The target is the delta subunit of a bacterial 2-oxoglutarate ferredoxin oxidoreductase, with this sequence: MEPKVIIDEERCKSCGLCVSVCPKHVLRISDRINLKGYHPVELFDNEGCISCGFCYIICPDRAIVEVRRPEKAQV

Its binding site spans helices and loops, where a hydrophobic patch (Val21, Pro23, Ile50, Cys52, Phe54, Ile57, Ile58) meets the polar side chains of Lys24, His25 and Arg69.

The binder is an antibody Fv, which starts as: VH: QVQLVQSGAEVKKPGASVKVSCKAFGYTFTSDWMHWVRQAPGQGLEWVGWIDPYNGNTNYAQKFQGRVTMTRDTSISTAYMELSRLRSDDTAVYYCARTEQVGEYNEAMVYWGQGTMVTVSS VL: DIQMTQSPSSVSASVGDRVTIACRASQSVSDYLNWYQQRPGKAPQLLIYAADDLHSGVPSRFSGSGSGTDFTLTINSLQPEDFATYYCQQDLPSSVTFGGGTKLEIK

Modelled complex:
Amino acid sequence: MEPKVIIDEERCKSCGLCVSVCPKHVLRISDRINLKGYHPVELFDNEGCISCGFCYIICPDRAIVEVRRPEKAQV
Amino acid sequence: QVQLVQSGAEVKKPGASVKVSCKAFGYTFTSDWMHWVRQAPGQGLEWVGWIDPYNGNTNYAQKFQGRVTMTRDTSISTAYMELSRLRSDDTAVYYCARTEQVGEYNEAMVYWGQGTMVTVSS
Amino acid sequence: DIQMTQSPSSVSASVGDRVTIACRASQSVSDYLNWYQQRPGKAPQLLIYAADDLHSGVPSRFSGSGSGTDFTLTINSLQPEDFATYYCQQDLPSSVTFGGGTKLEIK
């Protein structure tokens, strides 16, 4: 239930850059339509995401708000 | 069962090019990156670069920029590495290696080809 | 590029010994650190990922520790099949770098 990638769907303009750059291919353009008439990107396979952050870096509209990776506990 | 099978040994002269192939079996070829790693005789492992077979994107180690080209043919599940303007110090075993997700946030080179010996001598 | 420095470059040990191998990164790699074993004439095999997590099928006598810049691989009670060369590898998304290797030889 806790997504590794936080998306503000209303900022997304369906450019597909994040889909192209994802090394795990866990993003796709959804069937939903946001208030501006675009199909926002969605994370469809949360387990497959490795929280690398490439999608966050590439997004020109800042629709990728956050990429989550908890710190590993010290041993 | 995941398996990577590489093309056979090559003997080349300085200045030539070599193209090594790596055919993938037992998984969806486009699902993960393919790395190329070389090892000169008696030496350590050296990363050459990766290709994402899904879209053809590549990233090369700085040392090989301008001399290496990585490609793939998804119809036959095969990755290629071509190295040009060969020198004697390019003599090495060249491995392909597929990453796999390990744990929740990490990847590692879990599956390796058998290696291809490339010998560059005059 | 991040440089990975392994020490020692080689070690001689006997079956049953405990061996520790060090790996140091030139800048923090967090837990993006893998360990590989390479037996003579064979391709490398993954031992440990994420600094301290054992890959499936790896015996429990292998363990890893560290984060940031300083990492260790420990082999408790060496077995004959453990005589090989060991490599650390940083796996930050931008590039990949291997350590120089540590050859573990039977005494």

Binder residues carry H: for the heavy chain or L: for the light chain, while target residues have no prefix. Numbering is sequential along each chain. Every structure and binding effect here comes from computation, not measurement. Each mutant is built on and compared with the reference, the best design so far.

The first mutant combines H:valine 102 to threonine, H:glutamate 107 to alanine and L:valine 96 to tyrosine, and its predicted binding is impaired. Neither valine has a steady target contact, but H:Glu107 forms a salt bridge with Lys24 and packs against Ile50. Alanine is probably too short to fill that space, although no reliable pose emerges to show which mutation matters.

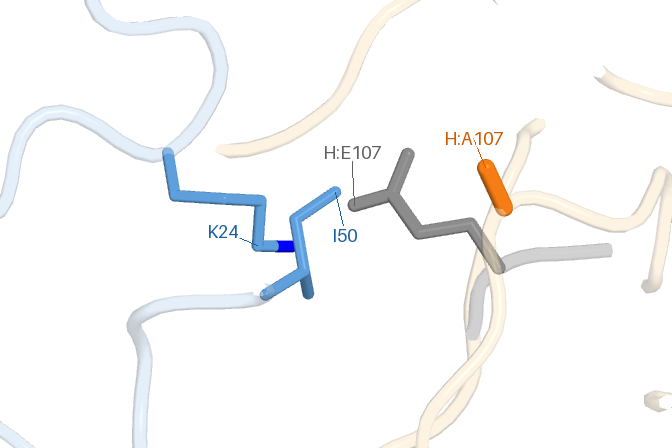
H:glutamate 107 to alanine is overlaid on the reference pose, with the old side chain gray, the new one orange and target residues Lys24 and Ile50 blue. Each close-up shows one of several predicted models, with close polar atoms joined by dashes; the text goes by what most predictions agree on, which may be fewer bonds.

Changing H:threonine 30 to histidine, H:tyrosine 105 to glutamine and L:tyrosine 32 to tryptophan produces much looser predicted binding than the reference. H:Thr30 only grazes His25, whereas H:Tyr105 lies against Lys4, Ser51, Arg69 and Pro70, and L:Tyr32 also meets Arg69. The mutant's placement is uncertain, but replacing both rings beside that arginine may be costly.

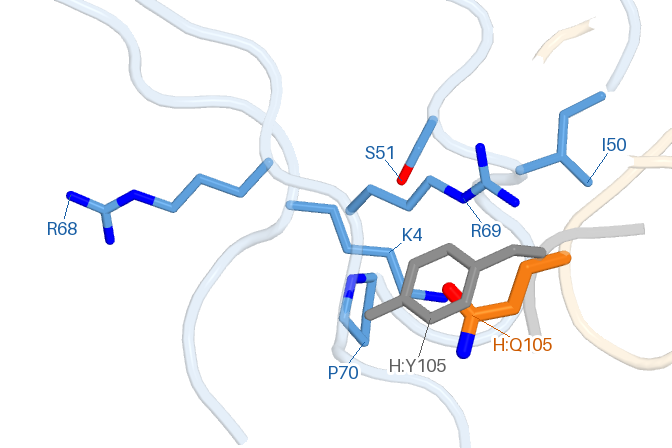
H:tyrosine 105 to glutamine is shown near Lys4, Ser51, Arg69 and Pro70.

The short version for L:aspartate 53 to glutamine: likely no change in predicted binding. A salt bridge to Lys72 disappears, while L:Pro93 gains contact with Cys52. Either the bridge is worth little, as is common for exposed charge pairs, or the new packing offsets it. The aspartate stays.

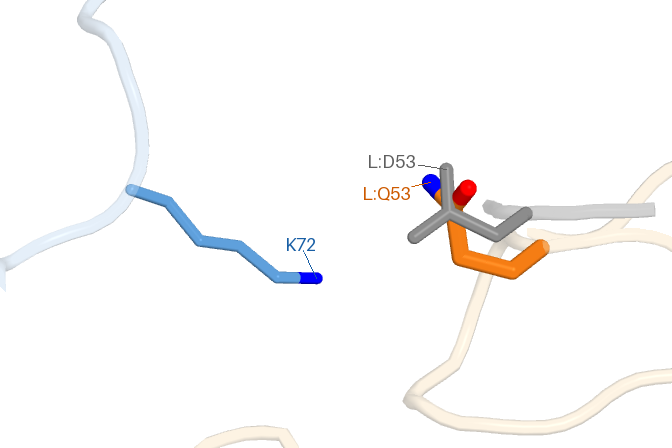
L:aspartate 53 to glutamine is shown beside Lys72.

According to the prediction, H:serine 31 to glutamine with H:tyrosine 105 to tryptophan makes the binder worse at holding the target. H:Ser31 only brushes Pro23 and His25. Tryptophan may fit poorly where tyrosine meets Arg69 and Pro70, but without a dependable pose this remains a guess.

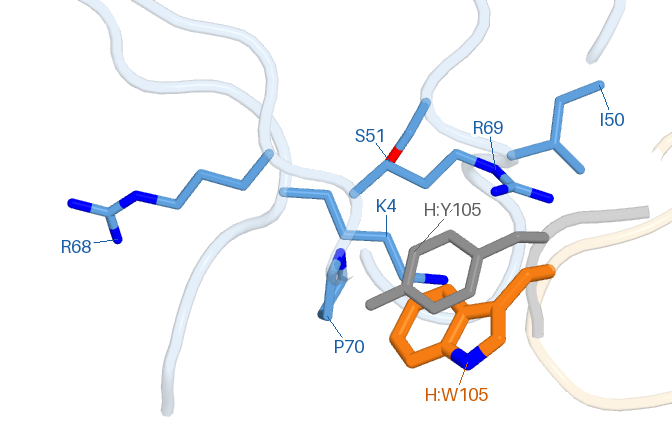
H:tyrosine 105 to tryptophan is overlaid on the reference pose near Lys4, Arg69 and Pro70.

Under H:asparagine 55 to tyrosine and H:glutamate 107 to tryptophan, computed affinity moves sharply downward. Large rings replace a hydrogen-bond partner of the Ser20 backbone and a salt-bridge partner of Lys24. Crowding is plausible, though the mutant cannot be placed with confidence.

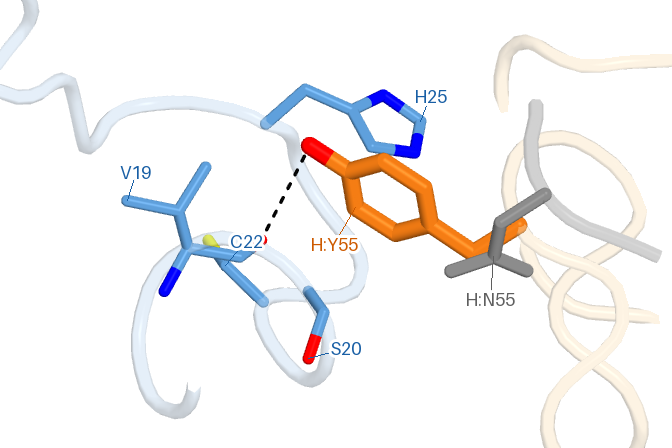
H:asparagine 55 to tyrosine is shown with Val19, Ser20, Cys22 and His25.

With H:aspartate 32 to arginine, H:tyrosine 105 to leucine and L:aspartate 53 to glutamate, predicted binding is severely impaired. H:Asp32 pairs with Lys24, so arginine could turn attraction into repulsion. Leucine removes the ring beside Arg69, while glutamate preserves the charge near Lys72. No trustworthy pose results, and the effects cannot be separated.

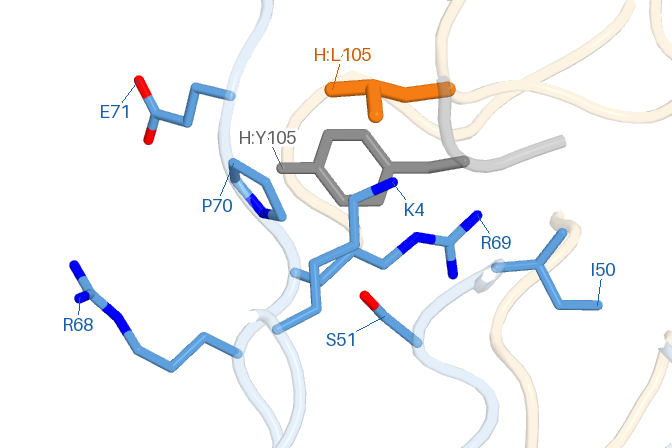
H:tyrosine 105 to leucine is shown near Ile50, Ser51, Arg69 and Pro70.

Combining H:serine 31 to aspartate, H:tyrosine 105 to serine and L:serine 94 to threonine produces much tighter predicted binding, and this mutant becomes the reference. H:Ser105, in CDR-H3, hydrogen-bonds to the Ile50 backbone while still touching Arg69. L:Thr94 reaches Ile58, where serine had no steady contact, and H:Asp31 skims Pro23 and Lys24.

The pose also shifts. H:Trp33 gains packing with Val21, H:Asp52 with His25 and H:Glu107 with Pro23. In exchange, H:Asn55 releases Ser20, and H:Asn106 and L:Tyr32 give up contacts with Arg69. A smaller residue at H:105 may let the antibody settle onto the hydrophobic patch, but the credit belongs to the three mutations together.

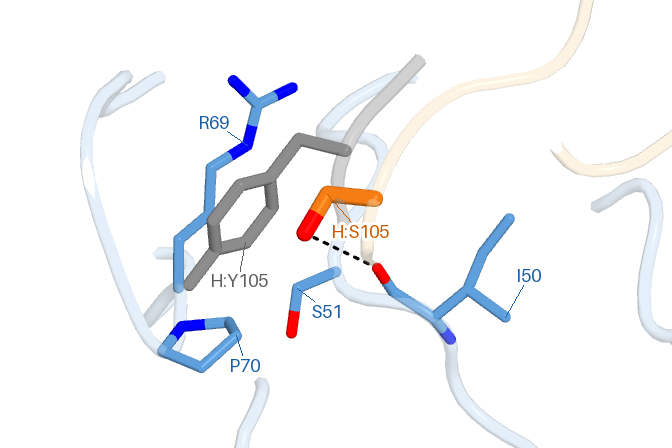
H:tyrosine 105 to serine is shown near Ile50 and Arg69, with the old binder overlaid on the new pose.

For H:aspartate 31 to glutamate with H:serine 105 to glycine, the short version is that worse binding is expected. H:Glu31 keeps the same glancing contacts, but glycine has no hydroxyl to offer the Ile50 backbone, and L:Asp31 loses its salt bridge to Arg69. This suggests that smallness alone is not enough at H:105.

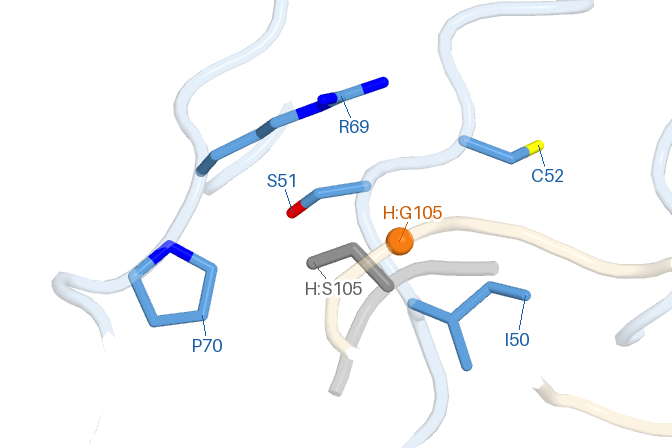
H:serine 105 to glycine is shown with Ile50, Ser51, Cys52 and Arg69.

The prediction is that H:tyrosine 54 to asparagine, H:glutamate 104 to threonine and L:proline 93 to tryptophan make the binder far worse at holding the target. All three original residues provide packing: H:Tyr54 with His25, H:Glu104 with Pro70, and L:Pro93 with Val21, Phe54 and Ile57. The new pose is unresolved, but swapping a compact, rigid proline for tryptophan could disrupt the fit of CDR-L3.

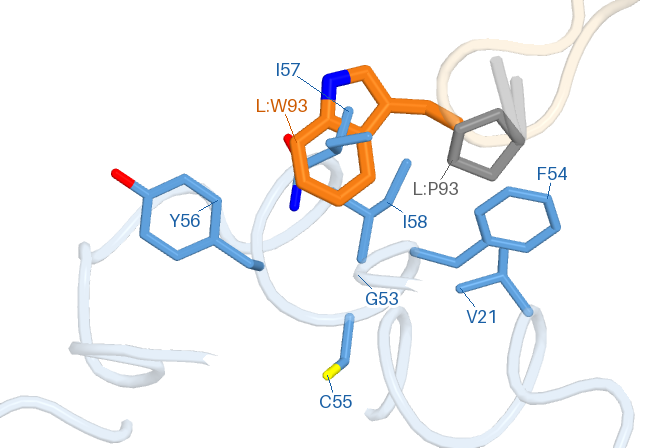
L:proline 93 to tryptophan is overlaid on the reference pose near Val21, Phe54 and Ile57.

Under H:aspartate 52 to asparagine alone, modelled affinity falls steeply. The aspartate, in CDR-H2, hydrogen-bonds to His25 and rests against it. Asparagine bonds to the Ser20 backbone instead, H:Asn57 also engages Ser20, and the bridge from L:Asp31 to Arg69 breaks. Since the two side chains are nearly the same size, the histidine appears to favor a carboxylate.

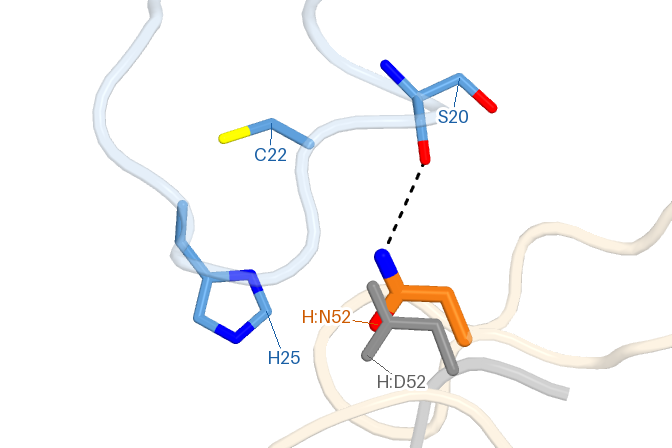
H:aspartate 52 to asparagine is shown with Ser20, Cys22 and His25.

Binding-wise, the mutant with L:serine 30 to asparagine and L:aspartate 31 to glutamine is predicted to be impaired. Position L:30 has no steady contact before or after. Neutral L:Gln31 loses the salt bridge to Arg69, which is the likelier cause.

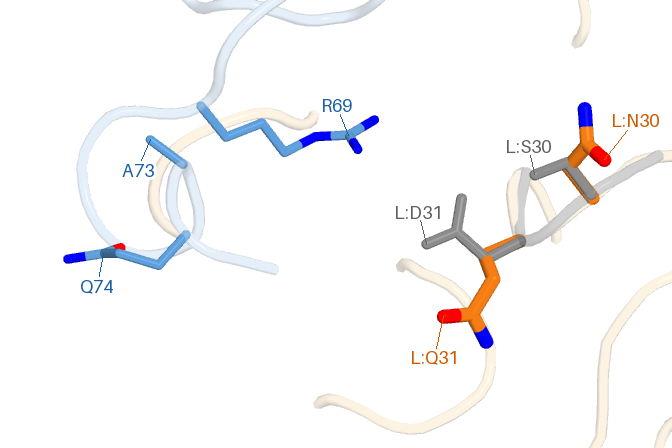
L:aspartate 31 to glutamine and L:serine 30 to asparagine are shown near Arg69, Ala73 and Gln74.

Against the reference, H:aspartate 32 to tryptophan, H:tryptophan 33 to methionine and L:aspartate 91 to valine produce far looser computed binding. In the reference, H:Asp32 only grazes Lys24 and L:Asp91 only grazes Phe54, but H:Trp33 covers Val21, Pro23 and Phe54. Losing that broad ring is a reasonable suspect, though there is no convincing pose to inspect.

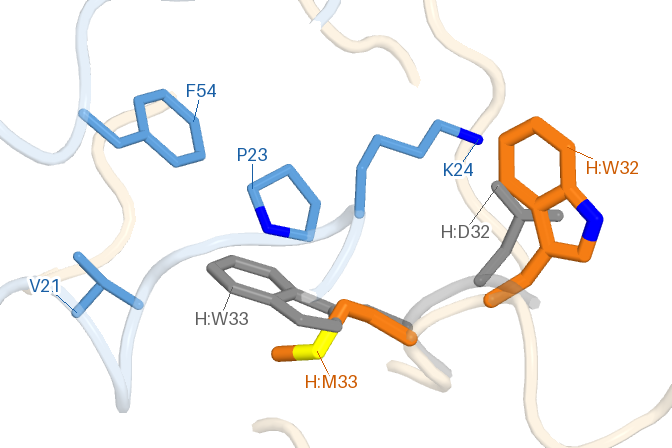
H:tryptophan 33 to methionine and H:aspartate 32 to tryptophan are overlaid on the reference pose near Val21, Pro23, Lys24 and Phe54.

The short version for H:threonine 99 to phenylalanine: better predicted binding, and a new reference. Threonine at this CDR-H3 position makes no lasting contact, whereas phenylalanine reaches Phe54. The gain probably comes from burying one aromatic ring against another without sacrificing an existing interaction.

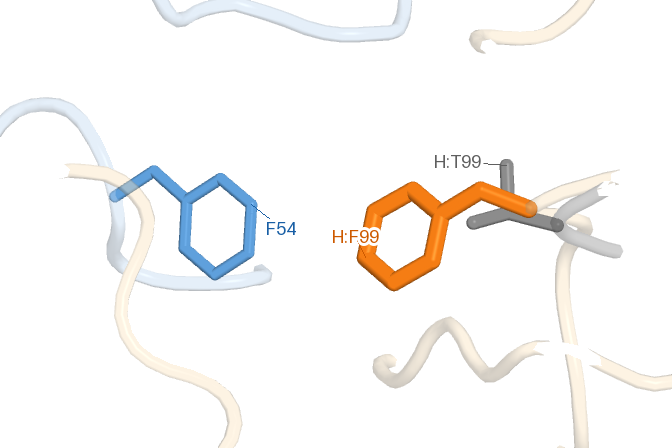
H:threonine 99 to phenylalanine is shown beside Phe54.

According to the prediction, H:tryptophan 33 to isoleucine leaves the binder much worse at holding the target. No reliable pose remains. Isoleucine is hydrophobic too, but its short, branched side chain presumably cannot span Val21, Pro23 and Phe54 as the flat indole does.

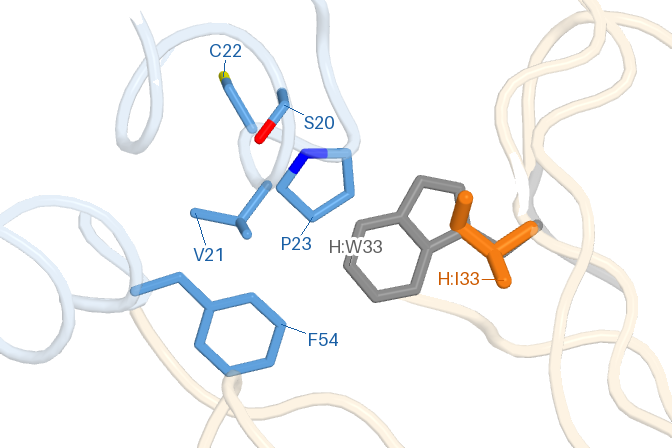
H:tryptophan 33 to isoleucine is overlaid on the reference pose near Val21, Pro23 and Phe54.

Under L:aspartate 31 to threonine and L:leucine 92 to asparagine, expected affinity moves downward. Position L:92 just brushes Ile57 either way, while the salt bridge to Arg69 dwindles to a light touch. L:Tyr32 gains packing with Cys52 and Gly53, apparently too little to replace the charge pair.

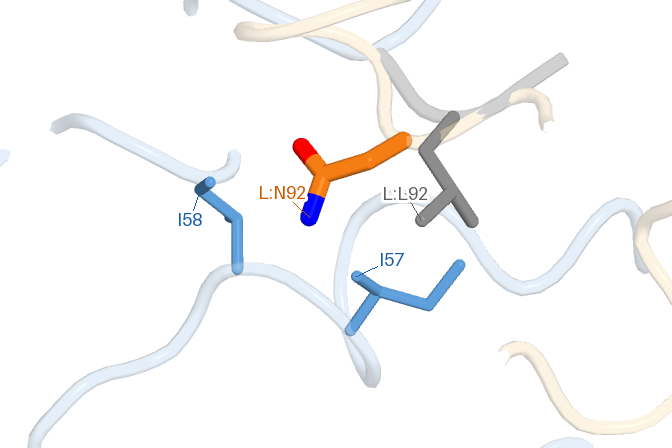
L:leucine 92 to asparagine is shown with Ile57 and Ile58.

With H:glutamate 107 to leucine and L:leucine 92 to glycine, predicted binding is improved, and both mutations enter the reference. H:Leu107 keeps the contacts with Pro23 and Ile50 and adds Cys52, a nonpolar setting that plausibly suits leucine better than a charge. L:Gly92 trades a faint contact with Ile57 for one with Phe54. Removing its side chain may also make room, since L:Tyr32 now meets Cys52 and L:Pro93 meets Ile58.

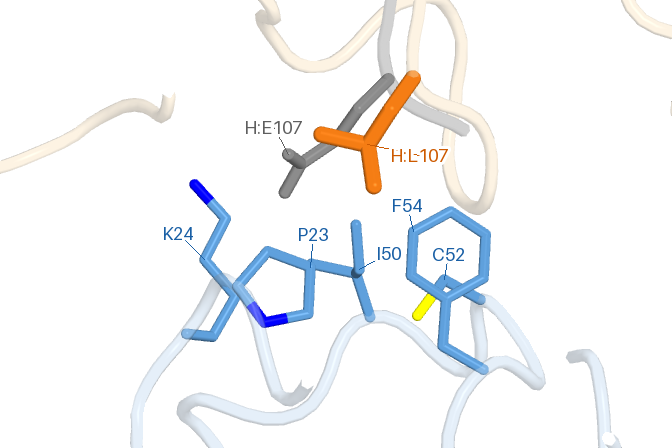
H:glutamate 107 to leucine is shown near Pro23, Ile50 and Cys52.

Changing H:aspartate 31 to tyrosine, H:serine 105 to tyrosine and H:leucine 107 to isoleucine produces looser modelled binding than the reference. H:Tyr31 remains peripheral. H:Tyr105 packs widely and hydrogen-bonds to the Pro70 backbone, but the bond to Ile50 is gone, and H:Ile107 misses Cys52. Those losses may outweigh the broader contact.

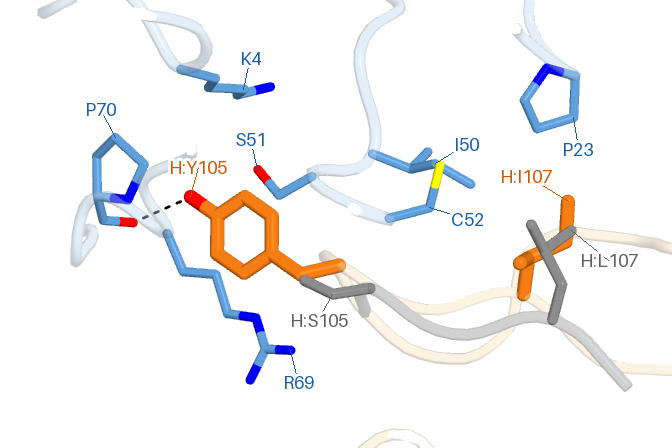
H:serine 105 to tyrosine and H:leucine 107 to isoleucine are shown near Pro23, Ile50, Cys52, Arg69 and Pro70.

In short, H:serine 105 to methionine is expected to bind worse. Methionine lies against Arg69 and Lys72 but gives up the Ser51 contact and the hydrogen bond to Ile50. As a lone mutation, it supports the inference that this spot favors a short side chain able to bond to that backbone.

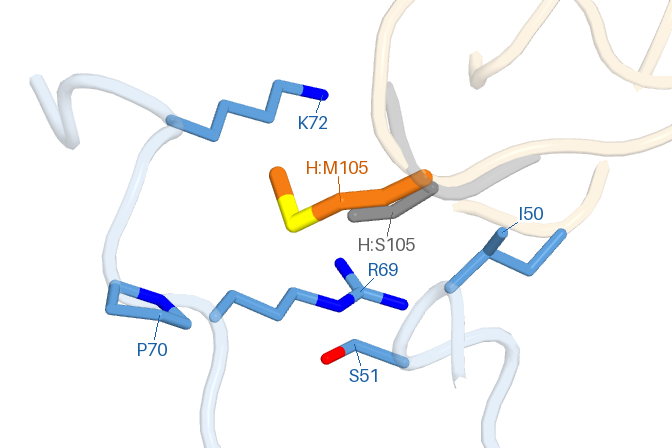
H:serine 105 to methionine is shown with Ile50, Ser51, Arg69 and Lys72.

The best design overall carries H:Asp31, H:Phe99, H:Ser105, H:Leu107, L:Gly92 and L:Thr94. It is predicted to bind far better than the start, with a confidently modelled interface, and its sequence is: VH: QVQLVQSGAEVKKPGASVKVSCKAFGYTFTDDWMHWVRQAPGQGLEWVGWIDPYNGNTNYAQKFQGRVTMTRDTSISTAYMELSRLRSDDTAVYYCARFEQVGESNLAMVYWGQGTMVTVSS VL: DIQMTQSPSSVSASVGDRVTIACRASQSVSDYLNWYQQRPGKAPQLLIYAADDLHSGVPSRFSGSGSGTDFTLTINSLQPEDFATYYCQQDGPTSVTFGGGTKLEIK

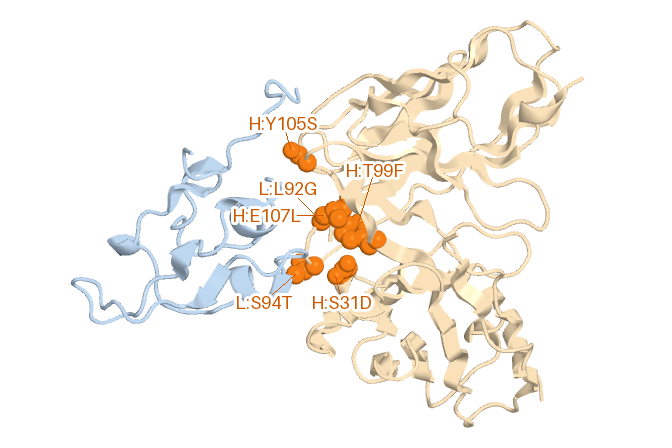
The final complex shows the target in pale blue and the binder in pale orange, with side chains that differ from the start as orange spheres.

Against this target, the predictions favor close hydrophobic cover of the patch around Pro23 and Phe54: a broad aromatic at H:33, phenylalanine at H:99, leucine at H:107 and a compact proline at L:93, the last two supported only by combined mutations. Around that core, they favor carboxylates at H:52 for His25 and at L:31 for Arg69, and a small hydroxyl side chain at H:105 for the Ile50 backbone. The best design also keeps H:Asp32 paired with Lys24, H:Tyr54 against His25, H:Gln101 against Ile50, and L:Tyr32 linking the patch to Arg69, whereas the salt bridge from L:53 to Lys72 looks dispensable.

The predictions argue against shrinking H:Trp33, neutralizing H:Asp52 or L:Asp31, and replacing H:Ser105 with something bulkier or with glycine. More tentatively, they discourage a positive charge facing Lys24 and tryptophan at H:107 or L:93.